Mutating a minibinder against ribonuclease VapC

The target was ribonuclease VapC from a Trueperaceae bacterium.

Target sequence: MILLDTHAWLWWLSDPGRLSRAAEERIELARRDGRIVVSAISVWEAALLVKKGRLELTVDMTTLVRGCLALSFLRFEAIDPAIVLGAVELSPFHPDPADRMIVATALRLGAPLVTKDARIRASGSVEAIW

Starting binder sequence: QEKIKINFKFYKRMRKLLKKALKKEGYDLDEVLDEMEKSDPEDRDEIVKEFKKIFKKFGNSDDIKDFIDSDDNKELYELLQFIRIIFKNQ

This is the structural model for those sequences.
Amino acid sequence: MILLDTHAWLWWLSDPGRLSRAAEERIELARRDGRIVVSAISVWEAALLVKKGRLELTVDMTTLVRGCLALSFLRFEAIDPAIVLGAVELSPFHPDPADRMIVATALRLGAPLVTKDARIRASGSVEAIW
Amino acid sequence: QEKIKINFKFYKRMRKLLKKALKKEGYDLDEVLDEMEKSDPEDRDEIVKEFKKIFKKFGNSDDIKDFIDSDDNKELYELLQFIRIIFKNQ
Repeated sequence: MILLDTHAWLWWLSDPGRLSRAAEERIELARRDGRIVVSAISVWEAALLVKKGRLELTVDMTTLVRGCLALSFLRFEAIDPAIVLGAVELSPFHPDPADRMIVATALRLGAPLVTKDARIRASGSVEAIW
Repeated sequence: QEKIKINFKFYKRMRKLLKKALKKEGYDLDEVLDEMEKSDPEDRDEIVKEFKKIFKKFGNSDDIKDFIDSDDNKELYELLQFIRIIFKNQ
């Protein structure tokens, strides 16, 4: 089982060359094992980036989510109160709320996180793949 | 503050390869995908099996080999559904 952060999820769908070799190999192993997870907060984050003009998609977010839901090897993990409370308890070196929710989700699932974010990778809060 | 562009480059390439292989047997990919979506599960399975035969005959790409060689038609069906959904209006 692996969790993708927002950018890793979107790059894997569109331009896997933006992924590190280690991330790409690990995502492929998890795809074959049917165990790729994306947080529901990543959908919210991507939708906001589209609305702000910082992310361009050739489809709308509803269509992207529908496409992903057709893939049985990928699921969206909901944000429940336990994940929210876990996110609050994270070190102050995780300032962004979406990053906190994603890290807390990975810890709750006992799964490594695929992320390029240097602060997450340096923090030691979660097993990070890049 | 780089603007990020998501264009599904890998799946766009896979769609082109699939379209080329089907065209050699006189099929239009978009029509096959539409028929597959409308079909019940048993008819979908037959369409996917025929798709595998056509691609083995005319396709030669490691990119989709795992989907084509799988005994489980579900993986290829899911890939085809993703491609249909993402590229429906293109």

All structures and binding outcomes here were predicted by computation, and none was measured in an assay.

Design 1. E75Q, E78D and I86L all fell in the binder's fifth helix. E75 had no lasting target contact, E78 lay against target L71 and hydrogen-bonded to S72, and I86 rested on V59. The mutations were predicted to make the binder more potent, and this became the working design. Q75 hydrogen-bonded to the side chain and backbone of target R31 and touched F73. D78 kept the glutamate's contacts, while L86 only grazed the target. The new hydrogen bonds were a plausible source of the gain, though no mutation was tested alone.

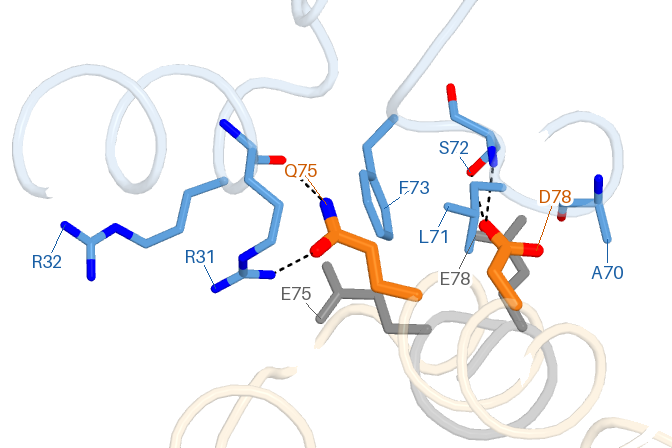
Binder mutations E78D and E75Q near target R31, L71, S72 and F73, with old side chains gray, new ones orange and target residues blue. Here and below, any dashes link polar atoms that lie close in one sampled model; only those that persist from model to model count as bonds in the text.

Design 2. Q1S changed the binder's N-terminus, which touched target R54. I54A changed a third-helix residue with no steady target contact, and F67K replaced a fourth-helix ring lying against target R31. The predicted binding call was unchanged, so the working design stayed. None of the new residues held a contact, and binder D66 lost both its salt bridge to target R32 and its unfavorable closeness to E28. Those changes may have been minor, or may have offset one another.

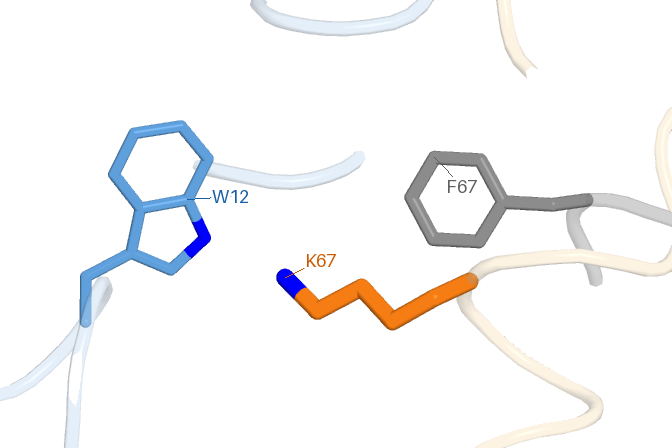
F67K with target W12, the old binder laid onto the new pose.

Design 3. F67K was tried alone, again removing the ring beside target R31. There was reason to expect neither stronger nor weaker binding, and it was not kept. K67 found no partner, and binder D66 again left target E28 and R32, suggesting that the phenylalanine contributed little overall.

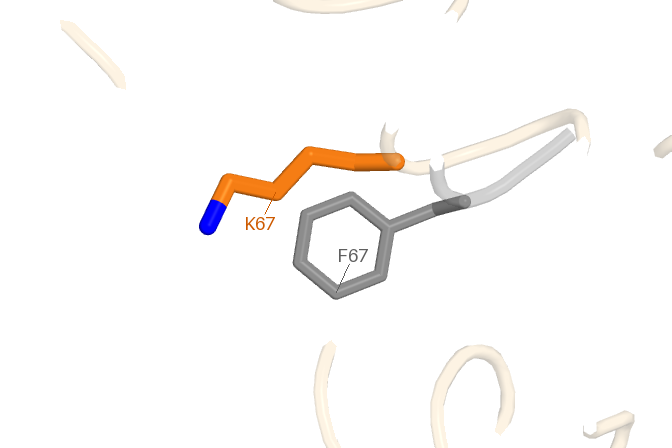
F67K, the old binder laid onto the new pose, with no target residue close enough to draw.

Design 4. Q1E changed the terminal residue beside target R54. In the fifth helix, L79F and L86T replaced leucines that brushed target L71 and the V59/T63/G67 patch, respectively. For this binder, the combination was predicted to hinder binding and was dropped. The complex could not be modelled reliably, so there were no contacts to explain the loss. A small polar threonine may have suited the patch around V59 poorly.

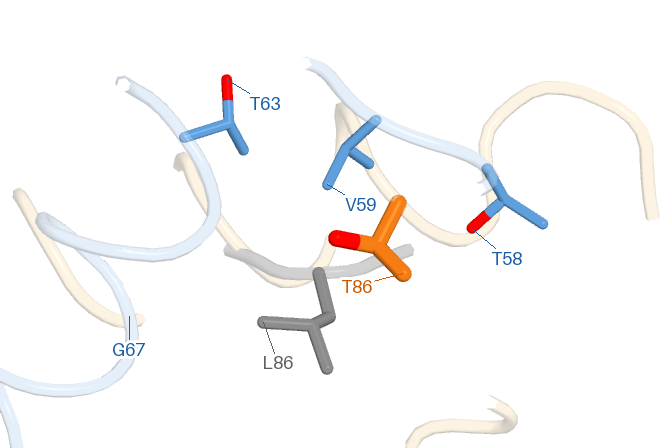
L86T near target T58, V59, T63 and G67.

Design 5. D66Y removed the fourth-helix aspartate that paired with target R32 but sat near acidic E28. K74H changed a fifth-helix lysine touching target S72, and Q75E replaced the glutamine bonded to R31. Together they rendered the binder less potent in the prediction and were discarded. Y66 hydrogen-bonded to target R31 and R32, H74 lost contact, and E75 formed a salt bridge with R31. However, glutamate cannot donate a hydrogen bond to a backbone carbonyl as glutamine can, and losing the link to the R31 backbone may have outweighed the gains.

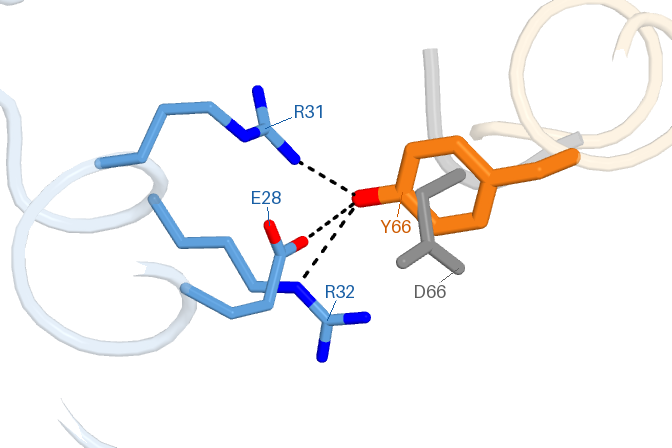
D66Y near target E28, R31 and R32.

Design 6. F10H changed a first-helix residue that skimmed target S14. D78R removed the binder's hydrogen-bond partner for target S72, and F82V shrank a fifth-helix ring nestled against L13, G67, C68 and L71. The computed call was greatly weakened binding, and the set was rejected. No trustworthy binding mode emerged. Valine probably could not fill the ring's space, and arginine was an unlikely substitute for a short hydrogen-bond acceptor, but their effects could not be separated.

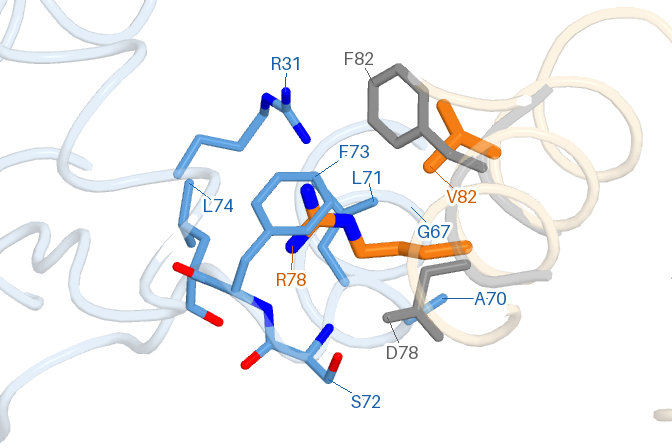
D78R and F82V near target G67, L71, S72 and F73, the variant laid onto the earlier design's pose.

Design 7. F8M changed the loop just after the binder's first strand, where the phenylalanine sat among target L13, S14, V59 and L64. There was reason to expect weaker binding, so F8 stayed. Methionine still touched V59 and made a backbone hydrogen bond to T58, but lost the rest of the pocket. Being hydrophobic was apparently not enough without the breadth of the ring.

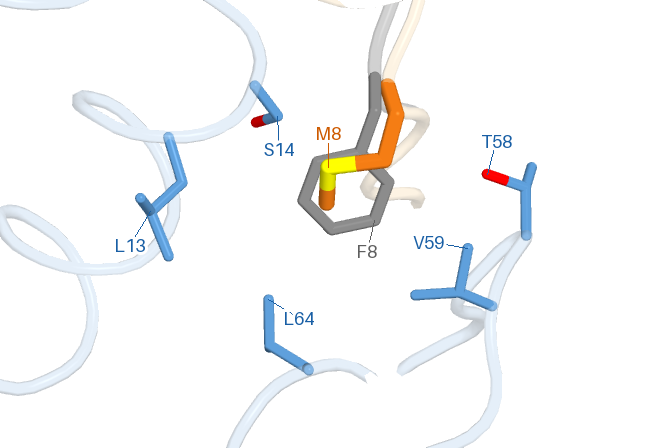
F8M among target L13, S14, T58, V59 and L64.

Design 8. Q1M, F67V and D78N replaced the binder residues that met target R54, R31 and L71/S72, respectively. The trio was predicted to hinder binding severely and was not adopted. Its placement on the target was too uncertain to interpret. Positions 1 and 67 had tolerated other mutations, so suspicion fell on D78N, whose neutral amide would accept hydrogen bonds from S72 less well than a carboxylate.

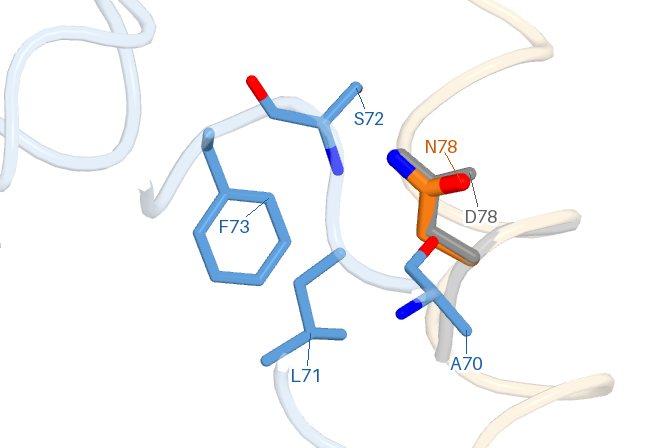
D78N near target A70, L71, S72 and F73, the variant laid onto the earlier design's pose.

Design 9. D71Y changed an aspartate with no steady target contact, in the loop between the binder's fourth and fifth helices. It rendered the binder far more potent in the prediction and joined the working design. Y71 lay against target R31, binder S70 gained a backbone hydrogen bond to that arginine, and Q75 also settled against it. Binder D66 and F67 lost their target contacts. An aromatic face suits both the flat charged end and the aliphatic stem of arginine, which probably helped seat this loop.

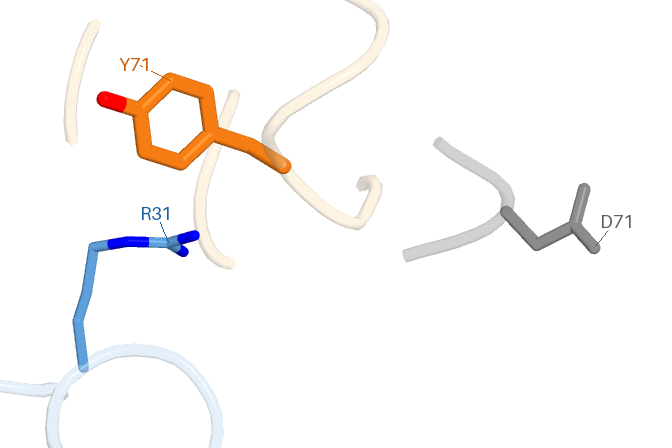
D71Y beside target R31, the old binder laid onto the new pose.

Design 10. N7G changed the loop residue with a backbone hydrogen bond to target T58, D40S changed a loop residue without target contacts, and L79V shortened a leucine touching target L71 and F73. The predicted call was no change, and none was carried forward. G7 only brushed T58, S40 stayed clear, and V79 retained F73 alone. The lost contacts seemed to be peripheral.

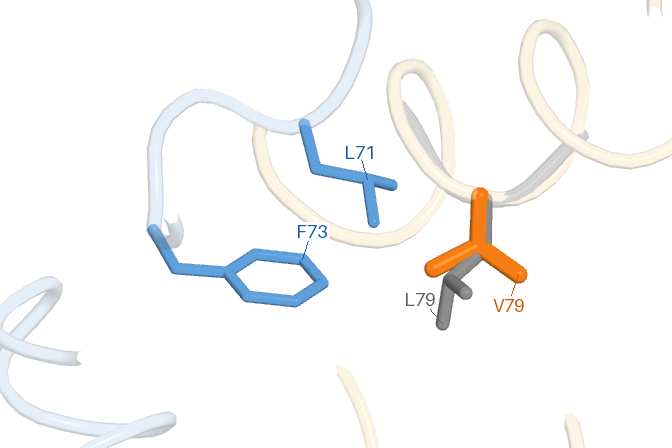
L79V near target L71 and F73.

Design 11. I6K altered the binder's first strand, where isoleucine contacted target L10, S14 and L57 and paired through its backbone with E56 and T58. It came with D30E, at a second-helix site without target contacts, and S70D, at the fourth-helix residue bonded to R31. There was reason to expect much weaker binding, and the set was dropped. K6 kept E56 and L57 but lost L10, S14 and T58, and its charge approached target R18. E30 stayed clear and D70 kept the backbone bond, so lysine in a hydrophobic site was the likeliest cause.

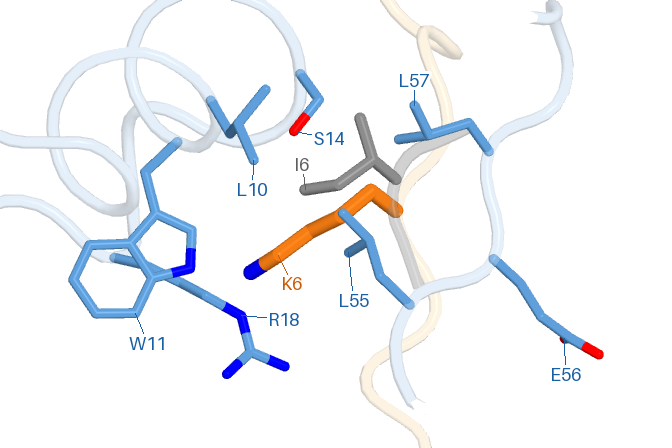
I6K among target L10, S14, R18, E56 and L57.

Design 12. F8I again replaced the binder ring held by target L13, S14, V59 and L64. For this binder, it was predicted to hinder binding greatly and was not kept. Isoleucine reached only S14 and V59, and binder I6 lost its backbone bond to T58. Like methionine it missed L13 and L64, and its branching may also have disturbed the neighboring strand pairing.

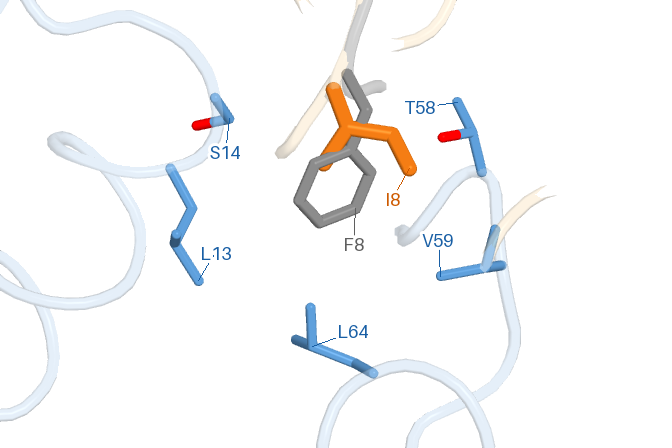
F8I among target L13, S14, T58, V59 and L64.

Design 13. F67K was retried now that binder F67 had no lasting target contact. It left the binder neither more nor less potent in the prediction, and the working design stood. K67 also made no contact. Binder Y71 picked up target F73 while binder L79 let go of L71 and F73, apparently an even trade.

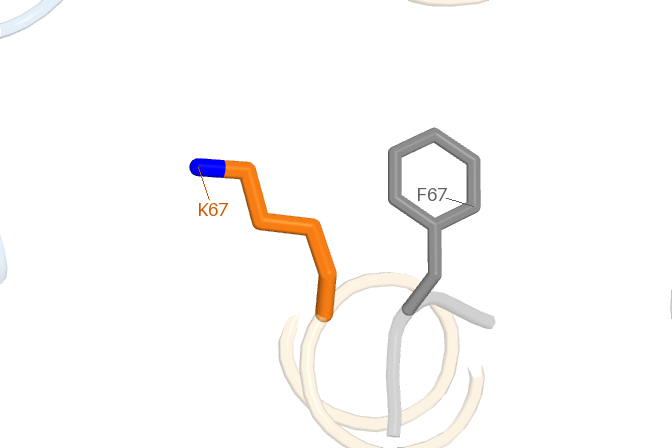
F67K, with no target residue close enough to draw.

Design 14. Y11N replaced a first-helix tyrosine that grazed target L13. F55V, in the third helix, and F67K changed residues without steady target contacts. The predicted call was improved binding, and all three entered the working design. N11 hydrogen-bonded to the backbone of target L13, binder F82 and L86 both reached L64, and Y71 again took over F73 from L79. Since F67K alone had been neutral, the short amide at position 11 was an appealing explanation, although an indirect effect of F55V remained possible.

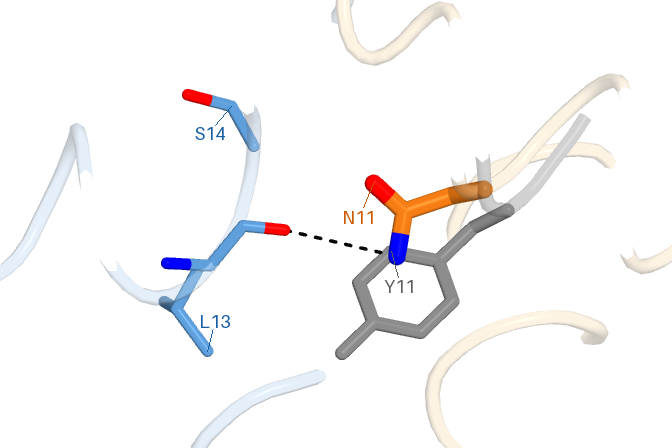
Y11N beside target L13 and S14.

Design 15. I4N changed a strand residue that touched target H7 and L55 and paired through its backbone with R54 and E56. N11Q lengthened the amide bonded to target L13, and Y71Q removed the ring against R31 and F73. There was reason to expect far weaker binding, so none was retained. N4 kept only the E56 backbone pairing, Q71 scarcely met R31, and binder S70 lost its bond to that arginine. Q11 still bonded to L13, which pointed to the loss of nonpolar surface at positions 4 and 71.

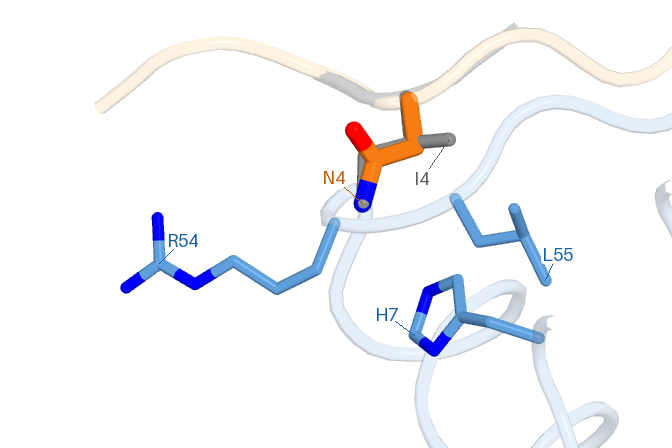
I4N near target H7, R54 and L55.

Design 16. Q1S and L79V changed binder residues in light contact with target R54 and L71, respectively, while S70D replaced the serine with a backbone bond to R31. The combination was predicted to hinder binding and was set aside. D70 formed salt bridges with target R31 and R32, but lost the backbone bond and sat near E28. V79 touched F73, which binder Y71 no longer reached. Q1S and L79V had each appeared in neutral designs, making the aspartate the main suspect.

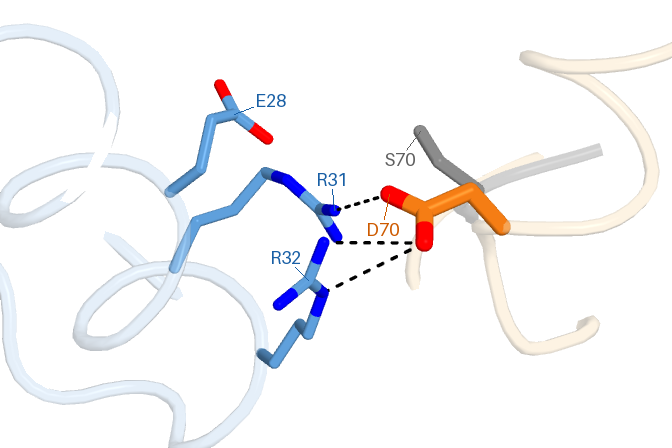
S70D near target E28, R31 and R32.

Design 17. I6Y enlarged the strand residue against target L10 and L57, Y71Q removed the ring on R31 and F73, and D78H replaced the acid bonded to S72. They rendered the binder much less potent in the prediction and were rejected. No dependable complex was obtained, so contacts offered no explanation. Crowding at position 6 or the loss of either other interaction could have been responsible.

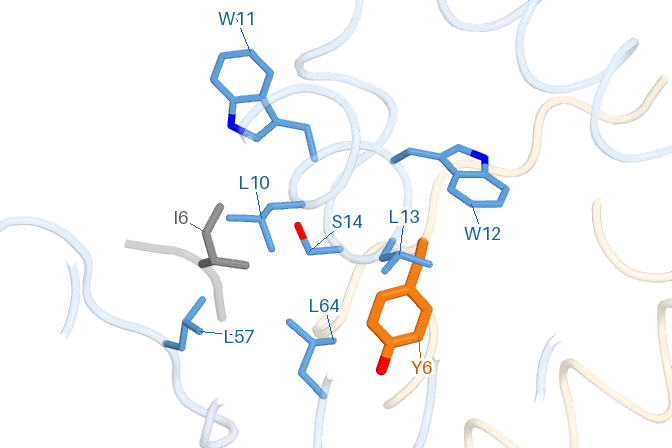
I6Y among target L10, W11, S14 and L57, the variant laid onto the earlier design's pose.

Design 18. F8Y added a hydroxyl to the ring in the target's L13/S14/V59/L64 pocket. In the fifth helix, I85E changed a residue against target R66 and G67, and L86V shortened one against V59 and L64. The computed call was sharply weakened binding, and the working design was left alone. Y8 held only V59, V86 lost L64, and binder N11 lost its bond to L13, while E85 kept the same neighbors. The pocket may have had no room for a hydroxyl, though the other mutations could have contributed.

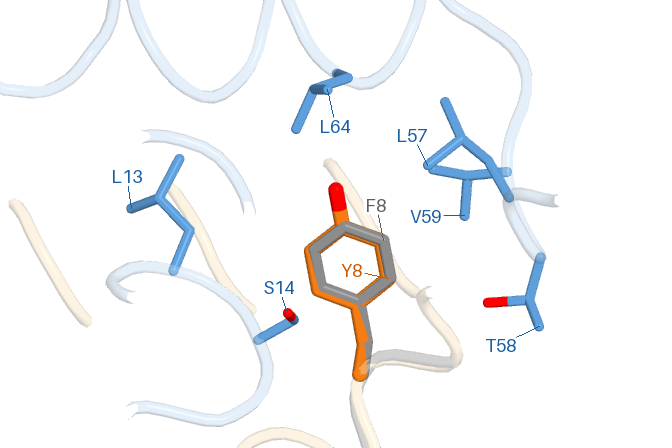
F8Y among target L13, S14, V59 and L64.

Design 19. S70Q and Y71E replaced the binder residues that met target R31 through a backbone bond and a ring, the latter also touching F73. K74L changed a lysine that brushed S72. There was reason to expect much weaker binding, and the mutations were not kept. Q70 lost contact, and L74 still only brushed S72. E71 made a salt bridge with R31 but lost F73 and came near E28, again suggesting that an acid could not do the ring's job.

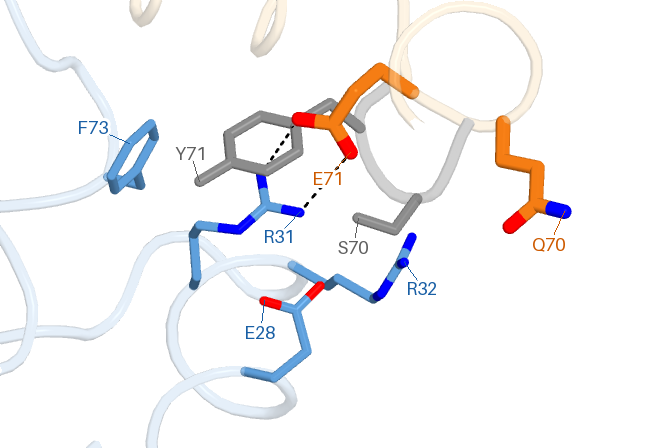
Y71E and S70Q near target E28, R31, R32 and F73.

The best overall was design 14, which carried Y11N, F55V, F67K, D71Y, E75Q, E78D and I86L. Its interface was modelled with confidence, and it was predicted to bind far better than the starting binder.

Final sequence: QEKIKINFKFNKRMRKLLKKALKKEGYDLDEVLDEMEKSDPEDRDEIVKEFKKIVKKFGNSDDIKDKIDSYDNKQLYDLLQFIRILFKNQ

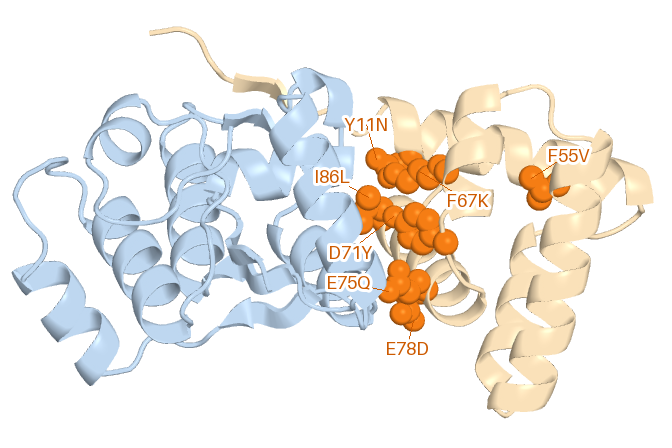
The final complex, with the target pale blue, the binder pale orange and side chains that differ from the start shown as orange spheres.

The predictions favored a binder strand paired with the backbone of target R54, E56 and T58, with isoleucines at binder positions 4 and 6 covering H7, L55, L10 and L57. They favored phenylalanine at position 8, where methionine and isoleucine each fell short. A small amide at position 11 suited the backbone of target L13, and hydrophobic F82 and L86 covered the surface around target L64.

Around target R31, the preferred binder arrangement was tyrosine at 71, serine at 70 and glutamine at 75, with a short acid at 78 bonding to target S72. Of these, only the tyrosine was tested alone. Binder position 67 tolerated the loss of its ring. The predictions argued against polar residues in the strand's hydrophobic sites, shrinking F82, or removing the acid at 78. They also argued against acids at 70, 71 or 75, since every design that gained a salt bridge to R31 this way was predicted to bind worse.